Designing a minibinder against the orchid protein RUB3

The surface this binder covers on the ubiquitin-like, NEDD8-like protein RUB3 of Dendrobium catenatum has two main parts. Near the start of the target chain, a run of aromatic residues lies beside acidic side chains. Toward the far end, strands and loops offer a mixture of hydrophobic and polar groups. The 64-residue minibinder lays two helices across both parts.

Target sequence: MDVTFETDDGRRFEEEIWFFSPVSEIKEKLHKSHGFPVSHQTLFFNGMIMEDEHDFEYHNVIQGSVILLRLQRVLEPKPEPEPEPTNGGGRKMKVTVLVPRVATGMKRLEVEVNLADNVSELRKELLRMKERSYSLYLPPEGFFFIYKCSVMEEDKPFWWHDVKAGDIIEIFNGSVTQG

Starting binder: SRIERLFYRFLARLIEEYRRHIAIIERYVPDPAIRAENKAEAEERFENKKARLEANFERVMAQQ

Folding the sequences together gives this model.
């Protein structure tokens, strides 16, 4: 859909945004198109902050809407917590995991992951969740992860796959032959 | 119109995503029963997204 972004200083620009894009993906597009660092961006619509895991449908954004873009100014912030890659506590984000069901629609899980962790950590987390909840179905004969129509390499970190907050990771039944 | 071209471009993207989803199932899921179930779920998701996109487009066109 076509939306207009208006900055604090009154600049306006139009972007064509995928109807199903989460806010996190929209911020990445603005970073690529205009150079605004994602961490400096805050989006507002109808007086509400747009959270990374939400989308245009959640906020009822329509064709031709004006979205306010607040850019963090270059100030000396209090010492930002340095992004220290210690014990994997750096960047946590929520992703949506789609777990297939045999007889009913997919089950959606919100799972918190560390961006720097290997994708195999998601498998471990899902198995731990299954031990604590009998309602969680994981394919007993094996499963693998699909992100944006590609098989995820579980020995790679989420950032290697370009995973963003609010993104969808799908569980497919079966086993993957690494080719 | 631009709005109509935008709609068809977005619909084409949904179709492409659906076809890729089916191709992954065909390539990586060997069990015929599981494959059929995964394809049915892929189709259901595609139809849901298509219906939501169509509803938004009809609303936009009604405001023209």
């Amino acid at each position: 859909m076509d939306v207009t972004f208006e900055t604090d200083d009154g600049r306006r620009f139009e972007e064509e945004i995928w109807f199903f894009s989460p806010v996190s993906e929209i911020k990445e597009k603005l970073h690529k198109s205009h150079g605004f660092p994602v961490s400096h961006q805050t989006l507002f619509f109808n007086g509400m902050i747009m959270e990374d895991e939400h989308d245009f449908e959640y906020h009822n954004v329509i064709q031709g809407s004006v979205i306010l873009l607040r850019l963090q100014r270059v100030l000396e912030p209090k010492p930002e917590p340095e992004p220290e890659p210690t014990n994997g506590g750096g960047r946590k984000m929520k992703v949506t995991v789609l777990v297939p069901r045999v007889a009913t629609g997919m089950k959606r899980l919100e799972v918190e992951v560390n961006l720097a962790d290997n994708v195999s950590e998601l498998r471990k987390e899902l198995l731990r969740m299954k031990e604590r909840s009998y309602s969680l179905y994981l394919p007993p004969e094996g499963f693998f992860f699909i992100y944006k129509c590609s098989v995820m390499e579980e020995d790679k970190p989420f950032w290697w796959h370009d995973v963003k907050a609010g993104d969808i990771i799908e569980i497919f039944n079966g086993s993957v032959t690494q080719g | 119109s631009r709005i109509e071209r935008l709609f068809y471009r977005f619909l084409a993207r949904l179709i492409e995503e659906y076809r890729r989803h089916i191709a992954i199932i065909e390539r990586y899921v060997p069990d015929p029963a599981i494959r059929a179930e995964n394809k049915a779920e892929a189709e259901e998701r595609f139809e849901n997204k298509k219906a939501r996109l169509e509803a938004n487009f009809e609303r936009v066109m009604a405001q023209q």

All structures and effects here are computed, not measured, with each effect resting on a model's score for the predicted interface. Swaps are always in the binder, and each mutant is compared with the baseline, the best design so far.

1. What happens with F to L at position 10, E to Y at 37, N to D at 38 and N to L at 56? Prediction: the mutant ranks far lower and cannot be placed reliably on the target. In the baseline, binder F10 in the first helix rests against target M1, W18 and F19, and binder N56 also meets F19, while positions 37 and 38 only graze the target. Losing the ring may matter, but no swap is isolated.

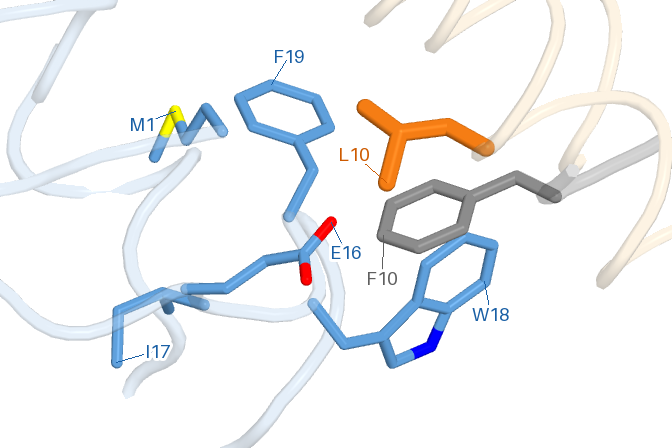
F to L at position 10, with the old side chain in gray, the new one in orange and target residues including M1, W18 and F19 in blue. Here and below, any dashes link polar atoms that lie close in one sampled model; the text counts only contacts that most of the models share.

2. What about L to A at position 6, V to I at 29, E to K at 41 and E to T at 44? Prediction: the set is strongly deleterious, leaving no dependable binding arrangement. It trims binder L6, which lies against target M1 and E16, and reverses the charge at 41, beside target M106. Positions 29 and 44 have little contact to lose, though neither can be cleared.

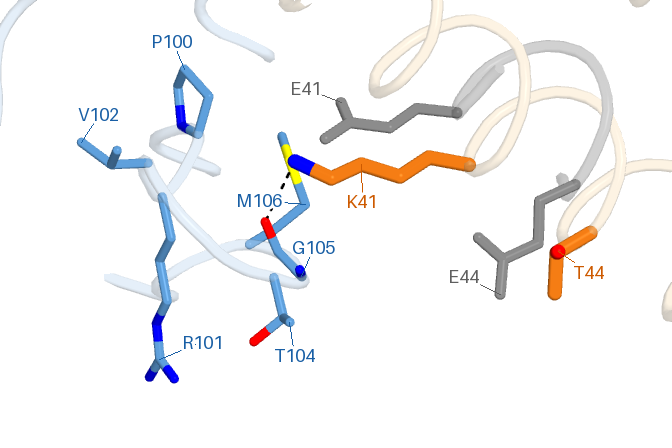
E to K at position 41 and E to T at 44, near target P100, G105 and M106.

3. How do Y to R at position 28 and E to W at 41 fare? Prediction: the pair improves binding and becomes the baseline. Binder Y28 lies against target F144, V151 and V176; arginine keeps V176, reaches G179 and hydrogen-bonds with T177. In the second helix, tryptophan keeps glutamate's contact with target M106, adds L98, P100 and F172, and hydrogen-bonds to the I171 backbone. Binder H21 also gains a hydrogen bond to target E170. Both the polar anchoring and the added hydrophobic packing may help.

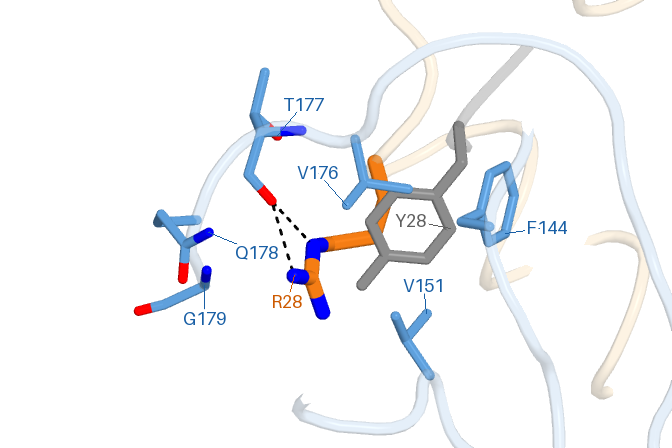
Y to R at position 28, with target F144, V151 and V176 through G179.

4. What does W to Q at position 41 do? Prediction: it greatly destabilizes the complex. Tryptophan's packing and backbone hydrogen bond disappear, and glutamine finds no lasting partner. The bond from binder H21 to target E170 also goes, suggesting that in this background the swap loosens its surroundings.

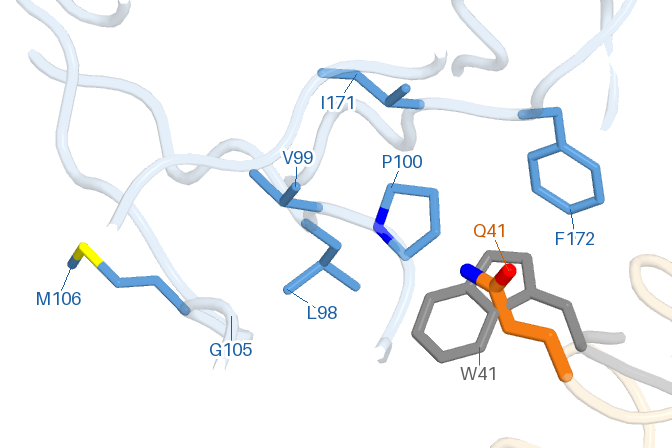
W to Q at position 41, among target L98, P100, M106, I171 and F172.

5. And K to L at position 49? Prediction: this mutant is far inferior by the score. Binder K49, in the second helix, leans on target F20, and with leucine no convincing complex emerges. Leucine ordinarily suits an aromatic neighbor, so the contacts do not explain the result.

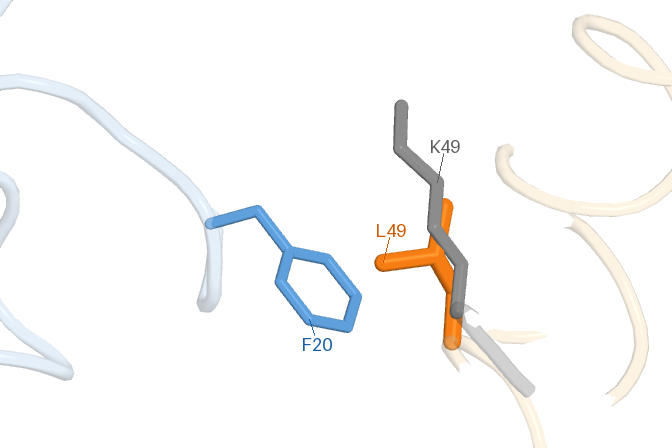
K to L at position 49, beside target F20.

6. What follows from R to Y at position 9, F to D at 10, N to S at 38 and E to A at 44? Prediction: binding is severely impaired, and the binder's placement becomes uncertain. Binder R9 forms a salt bridge with target E16, F10 covers the aromatic patch, N38 hydrogen-bonds to the target N173 backbone, and E44 touches target G105. Disturbing any of these could contribute.

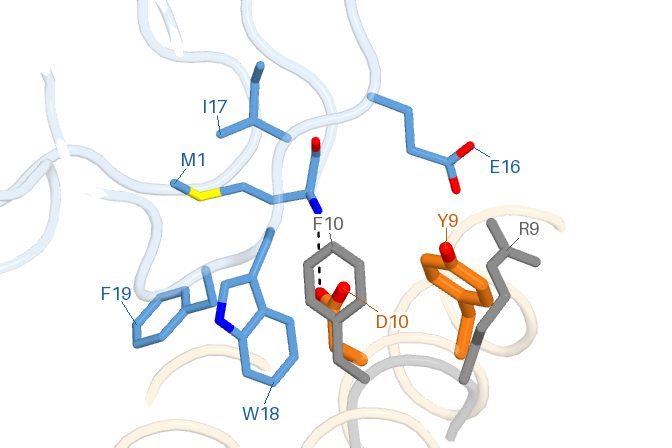
F to D at position 10 and R to Y at 9, with target M1 and E16 through F19.

7. What about I to M at position 3 with W to Q at 41? Prediction: the mutant ranks much lower, with no trustworthy placement. Binder I3 touches target Q63 in the baseline. The swap at 41 is already costly alone in this background, so methionine's effect is unknown.

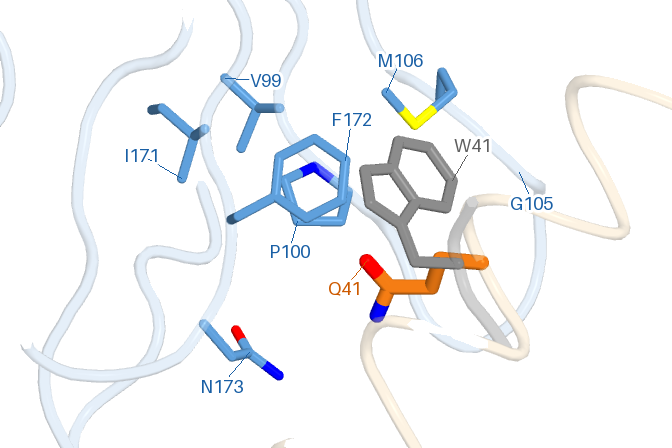
W to Q at position 41, near target P100, M106, F172 and N173.

8. How does F to D at position 10 fare alone? Prediction: it is strongly deleterious, and the complex is no longer well defined. A short, charged side chain is probably a poor replacement for a ring nestled against target M1, W18 and F19.

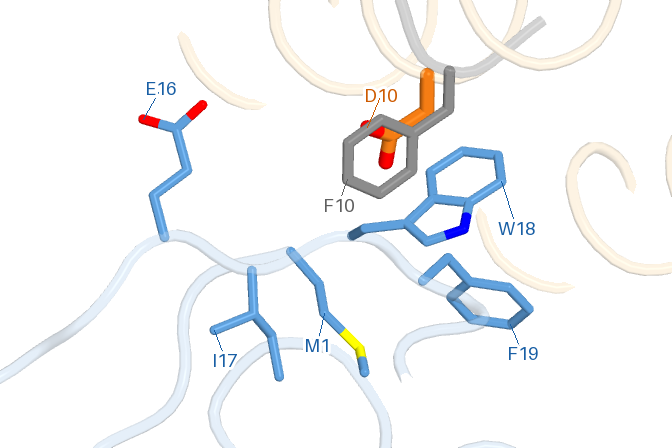
F to D at position 10, facing target M1, W18 and F19.

9. What does R to L at position 13 do? Prediction: it sharply impairs binding. Both side chains lie against target W18 from the first helix, while contacts shift around binder R28, W41 and R45. Arginine may offer a cation–π interaction, the attraction between a positive charge and an aromatic face, which leucine cannot supply.

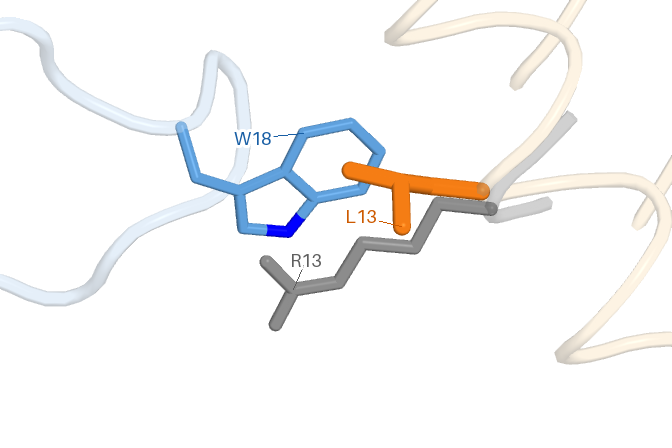
R to L at position 13, beside target W18.

10. What happens with R to H at position 13 and K to R at 49? Prediction: the pair greatly destabilizes the complex, and no reliable arrangement is found. The original residues meet target W18 and F20, respectively. Histidine is shorter than arginine and mostly uncharged, while position 49 keeps its charge but changes shape. Either could be responsible.

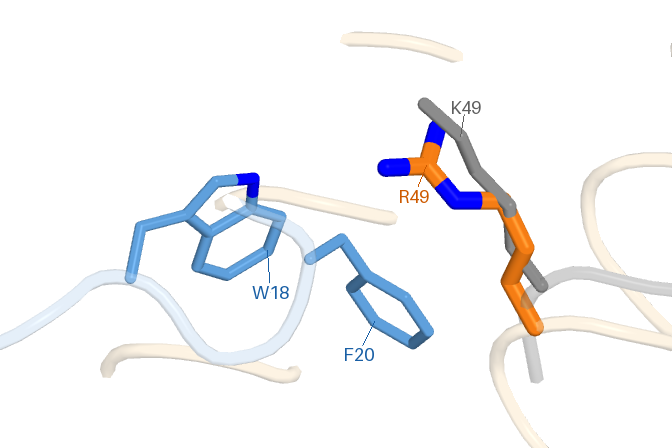
K to R at position 49, with target W18 and F20.

11. And R to E at position 13? Prediction: the mutant ranks far below the baseline and has no clear position on the target. A negative charge is poorly suited to the face of target W18, which fits the idea that this site prefers a cation.

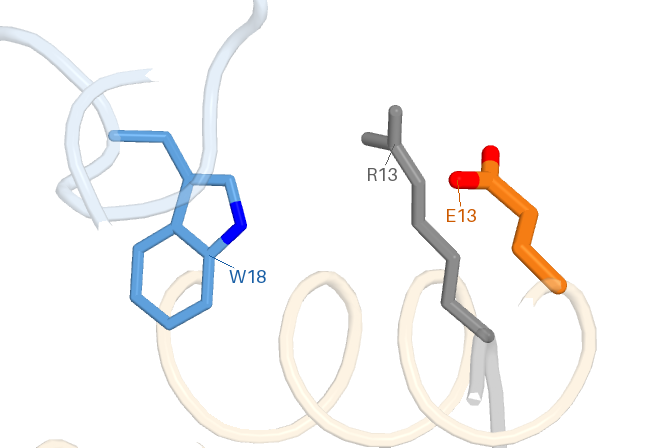
R to E at position 13, next to target W18.

12. What comes of N to I at position 38, R to Y at 45, L to F at 53 and R to L at 59? Prediction: these second-helix swaps are highly deleterious together, leaving the binding geometry unresolved. Isoleucine lacks the amide with which binder N38 bonds to the target N173 backbone, and tyrosine cannot reproduce binder R45's salt bridge with target E170. Position 53 also grows beside target F19, so the cause stays open.

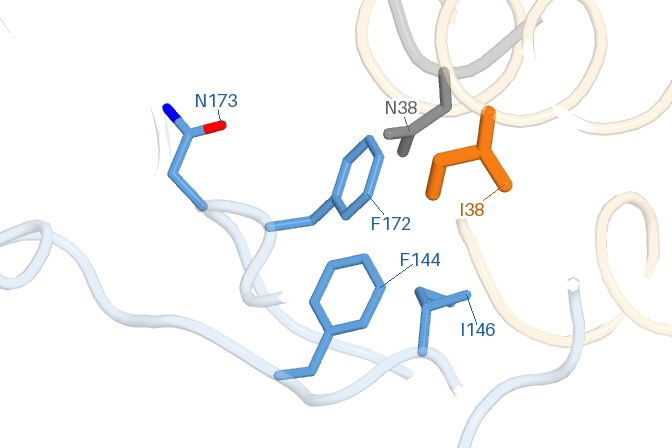
N to I at position 38, near target F144, I146, F172 and N173.

13. What does H to N at position 21 do? Prediction: it is beneficial, and the mutant becomes the baseline. This first-helix position gives up packing against target I146 and C149 but keeps its hydrogen bond to E170. Meanwhile, binder W41 gains contact with target Y137, P139 and N173. The smaller residue may let this end of the binder settle differently.

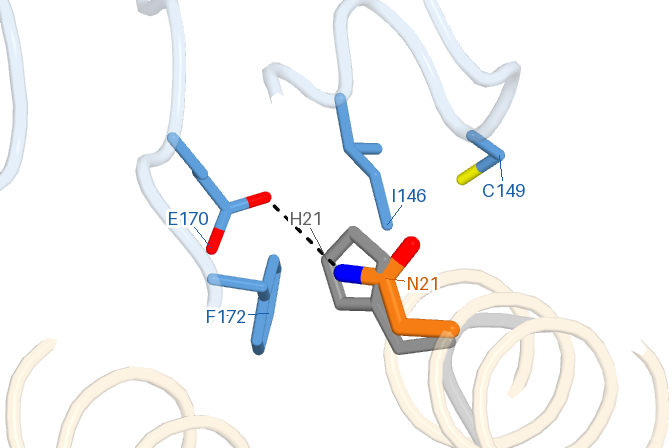
H to N at position 21, with target I146, C149, E170 and F172.

14. How does F to D at position 10 fare on this baseline? Prediction: it is again far inferior by the score. Phenylalanine touches target M1, E16, W18 and F19, whereas aspartate retains only W18. That supports the inference that the ring is needed to cover this patch.

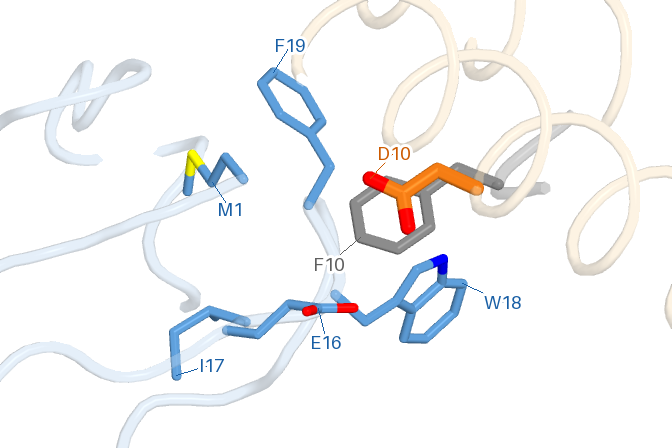
F to D at position 10, alongside target M1, E16, W18 and F19.

15. What about F to Y at position 10? Prediction: binding is greatly impaired, with no credible docking. Tyrosine adds just a hydroxyl to the ring, so the site beside target M1, W18 and F19 may lack the room or a partner for a polar tip.

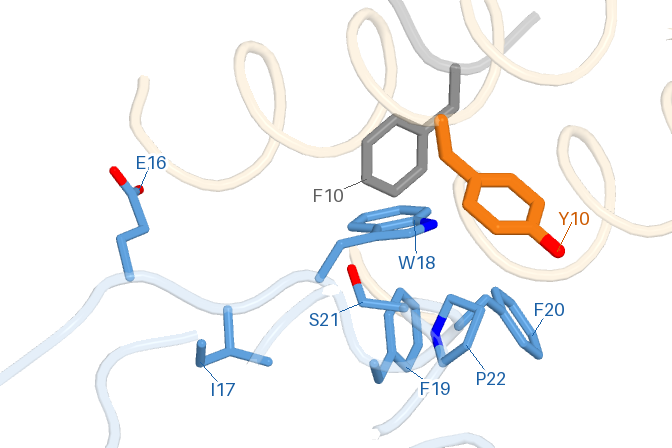
F to Y at position 10, with target E16 through P22.

16. What happens with N to T at position 21, I to V at 24, W to Q at 41 and K to L at 49? Prediction: the mutant ranks higher and becomes the baseline. Position 21 trades its hydrogen bond with target E170 for packing on target F172, and V24 draws back from target I146 and C149. Binder Q41 makes less extensive packing contact than tryptophan, touching target M106 and F172, but hydrogen-bonds to E170 and the I171 backbone. Binder L49 still meets target F20.

The swaps at 41 and 49 each rank far lower alone on an earlier baseline, so context matters. Perhaps threonine frees target E170 for glutamine, but no mutant isolates this, and the tolerance of leucine remains unexplained.

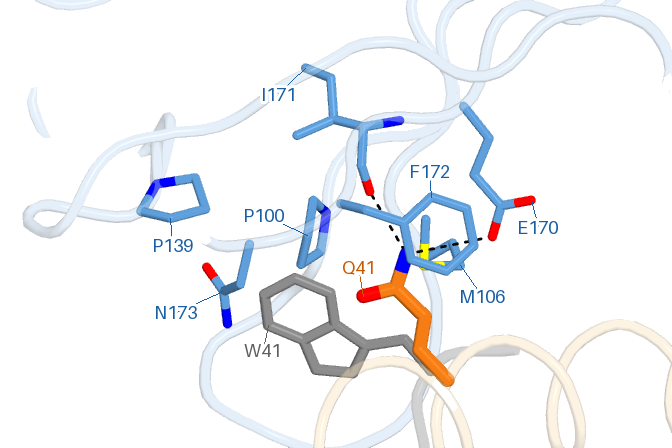
W to Q at position 41, with target M106, E170, I171 and F172.

17. What does L to V at position 6 do? Prediction: it is about neutral, and the baseline stays. The shorter side chain keeps contact with target E16 and loses M1, suggesting that this particular contact contributes little.

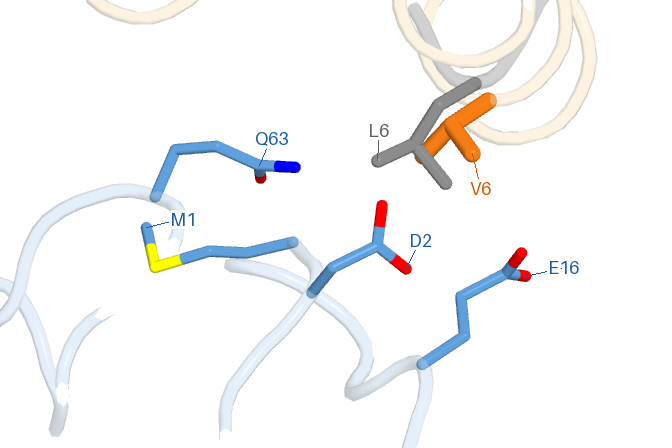
L to V at position 6, near target M1, D2, E16 and Q63.

The best design overall is mutant 16, which ranks far above the start and has a confidently modelled interface. Relative to the start, it carries H to T at position 21, I to V at 24, Y to R at 28, E to Q at 41 and K to L at 49.

Final binder: SRIERLFYRFLARLIEEYRRTIAVIERRVPDPAIRAENKAQAEERFENLKARLEANFERVMAQQ

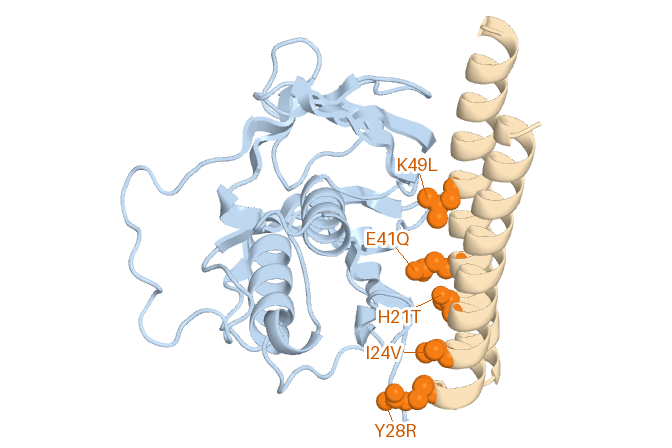
The whole final complex, with the target in pale blue, the binder in pale orange and side chains that differ from the start as orange spheres.

So what does this target want? On its aromatic patch, W18 through F20, the predictions favor phenylalanine at binder position 10 and arginine at 13. Binder L14, L49 and L53 add hydrophobic cover, while R2, R9 and R52 form modelled salt bridges with target D2, E16 and E57, respectively. Position 6 accepts leucine or valine.

Around target E170 through G179, the favored design combines packing on F172 with hydrogen bonds to the backbone: binder R28 to target T177, binder N38 to target N173, and binder Q41 to target I171. Binder R45 pairs with target E170. These roles are read from the modelled structure, with their separate contributions unresolved. Position 21 appears to suit a small polar side chain.

The predictions argue against aspartate or tyrosine at 10 and leucine or glutamate at 13. They favor glutamine at 41 and leucine at 49 only in combination with T21 and V24, so those residues are best carried together.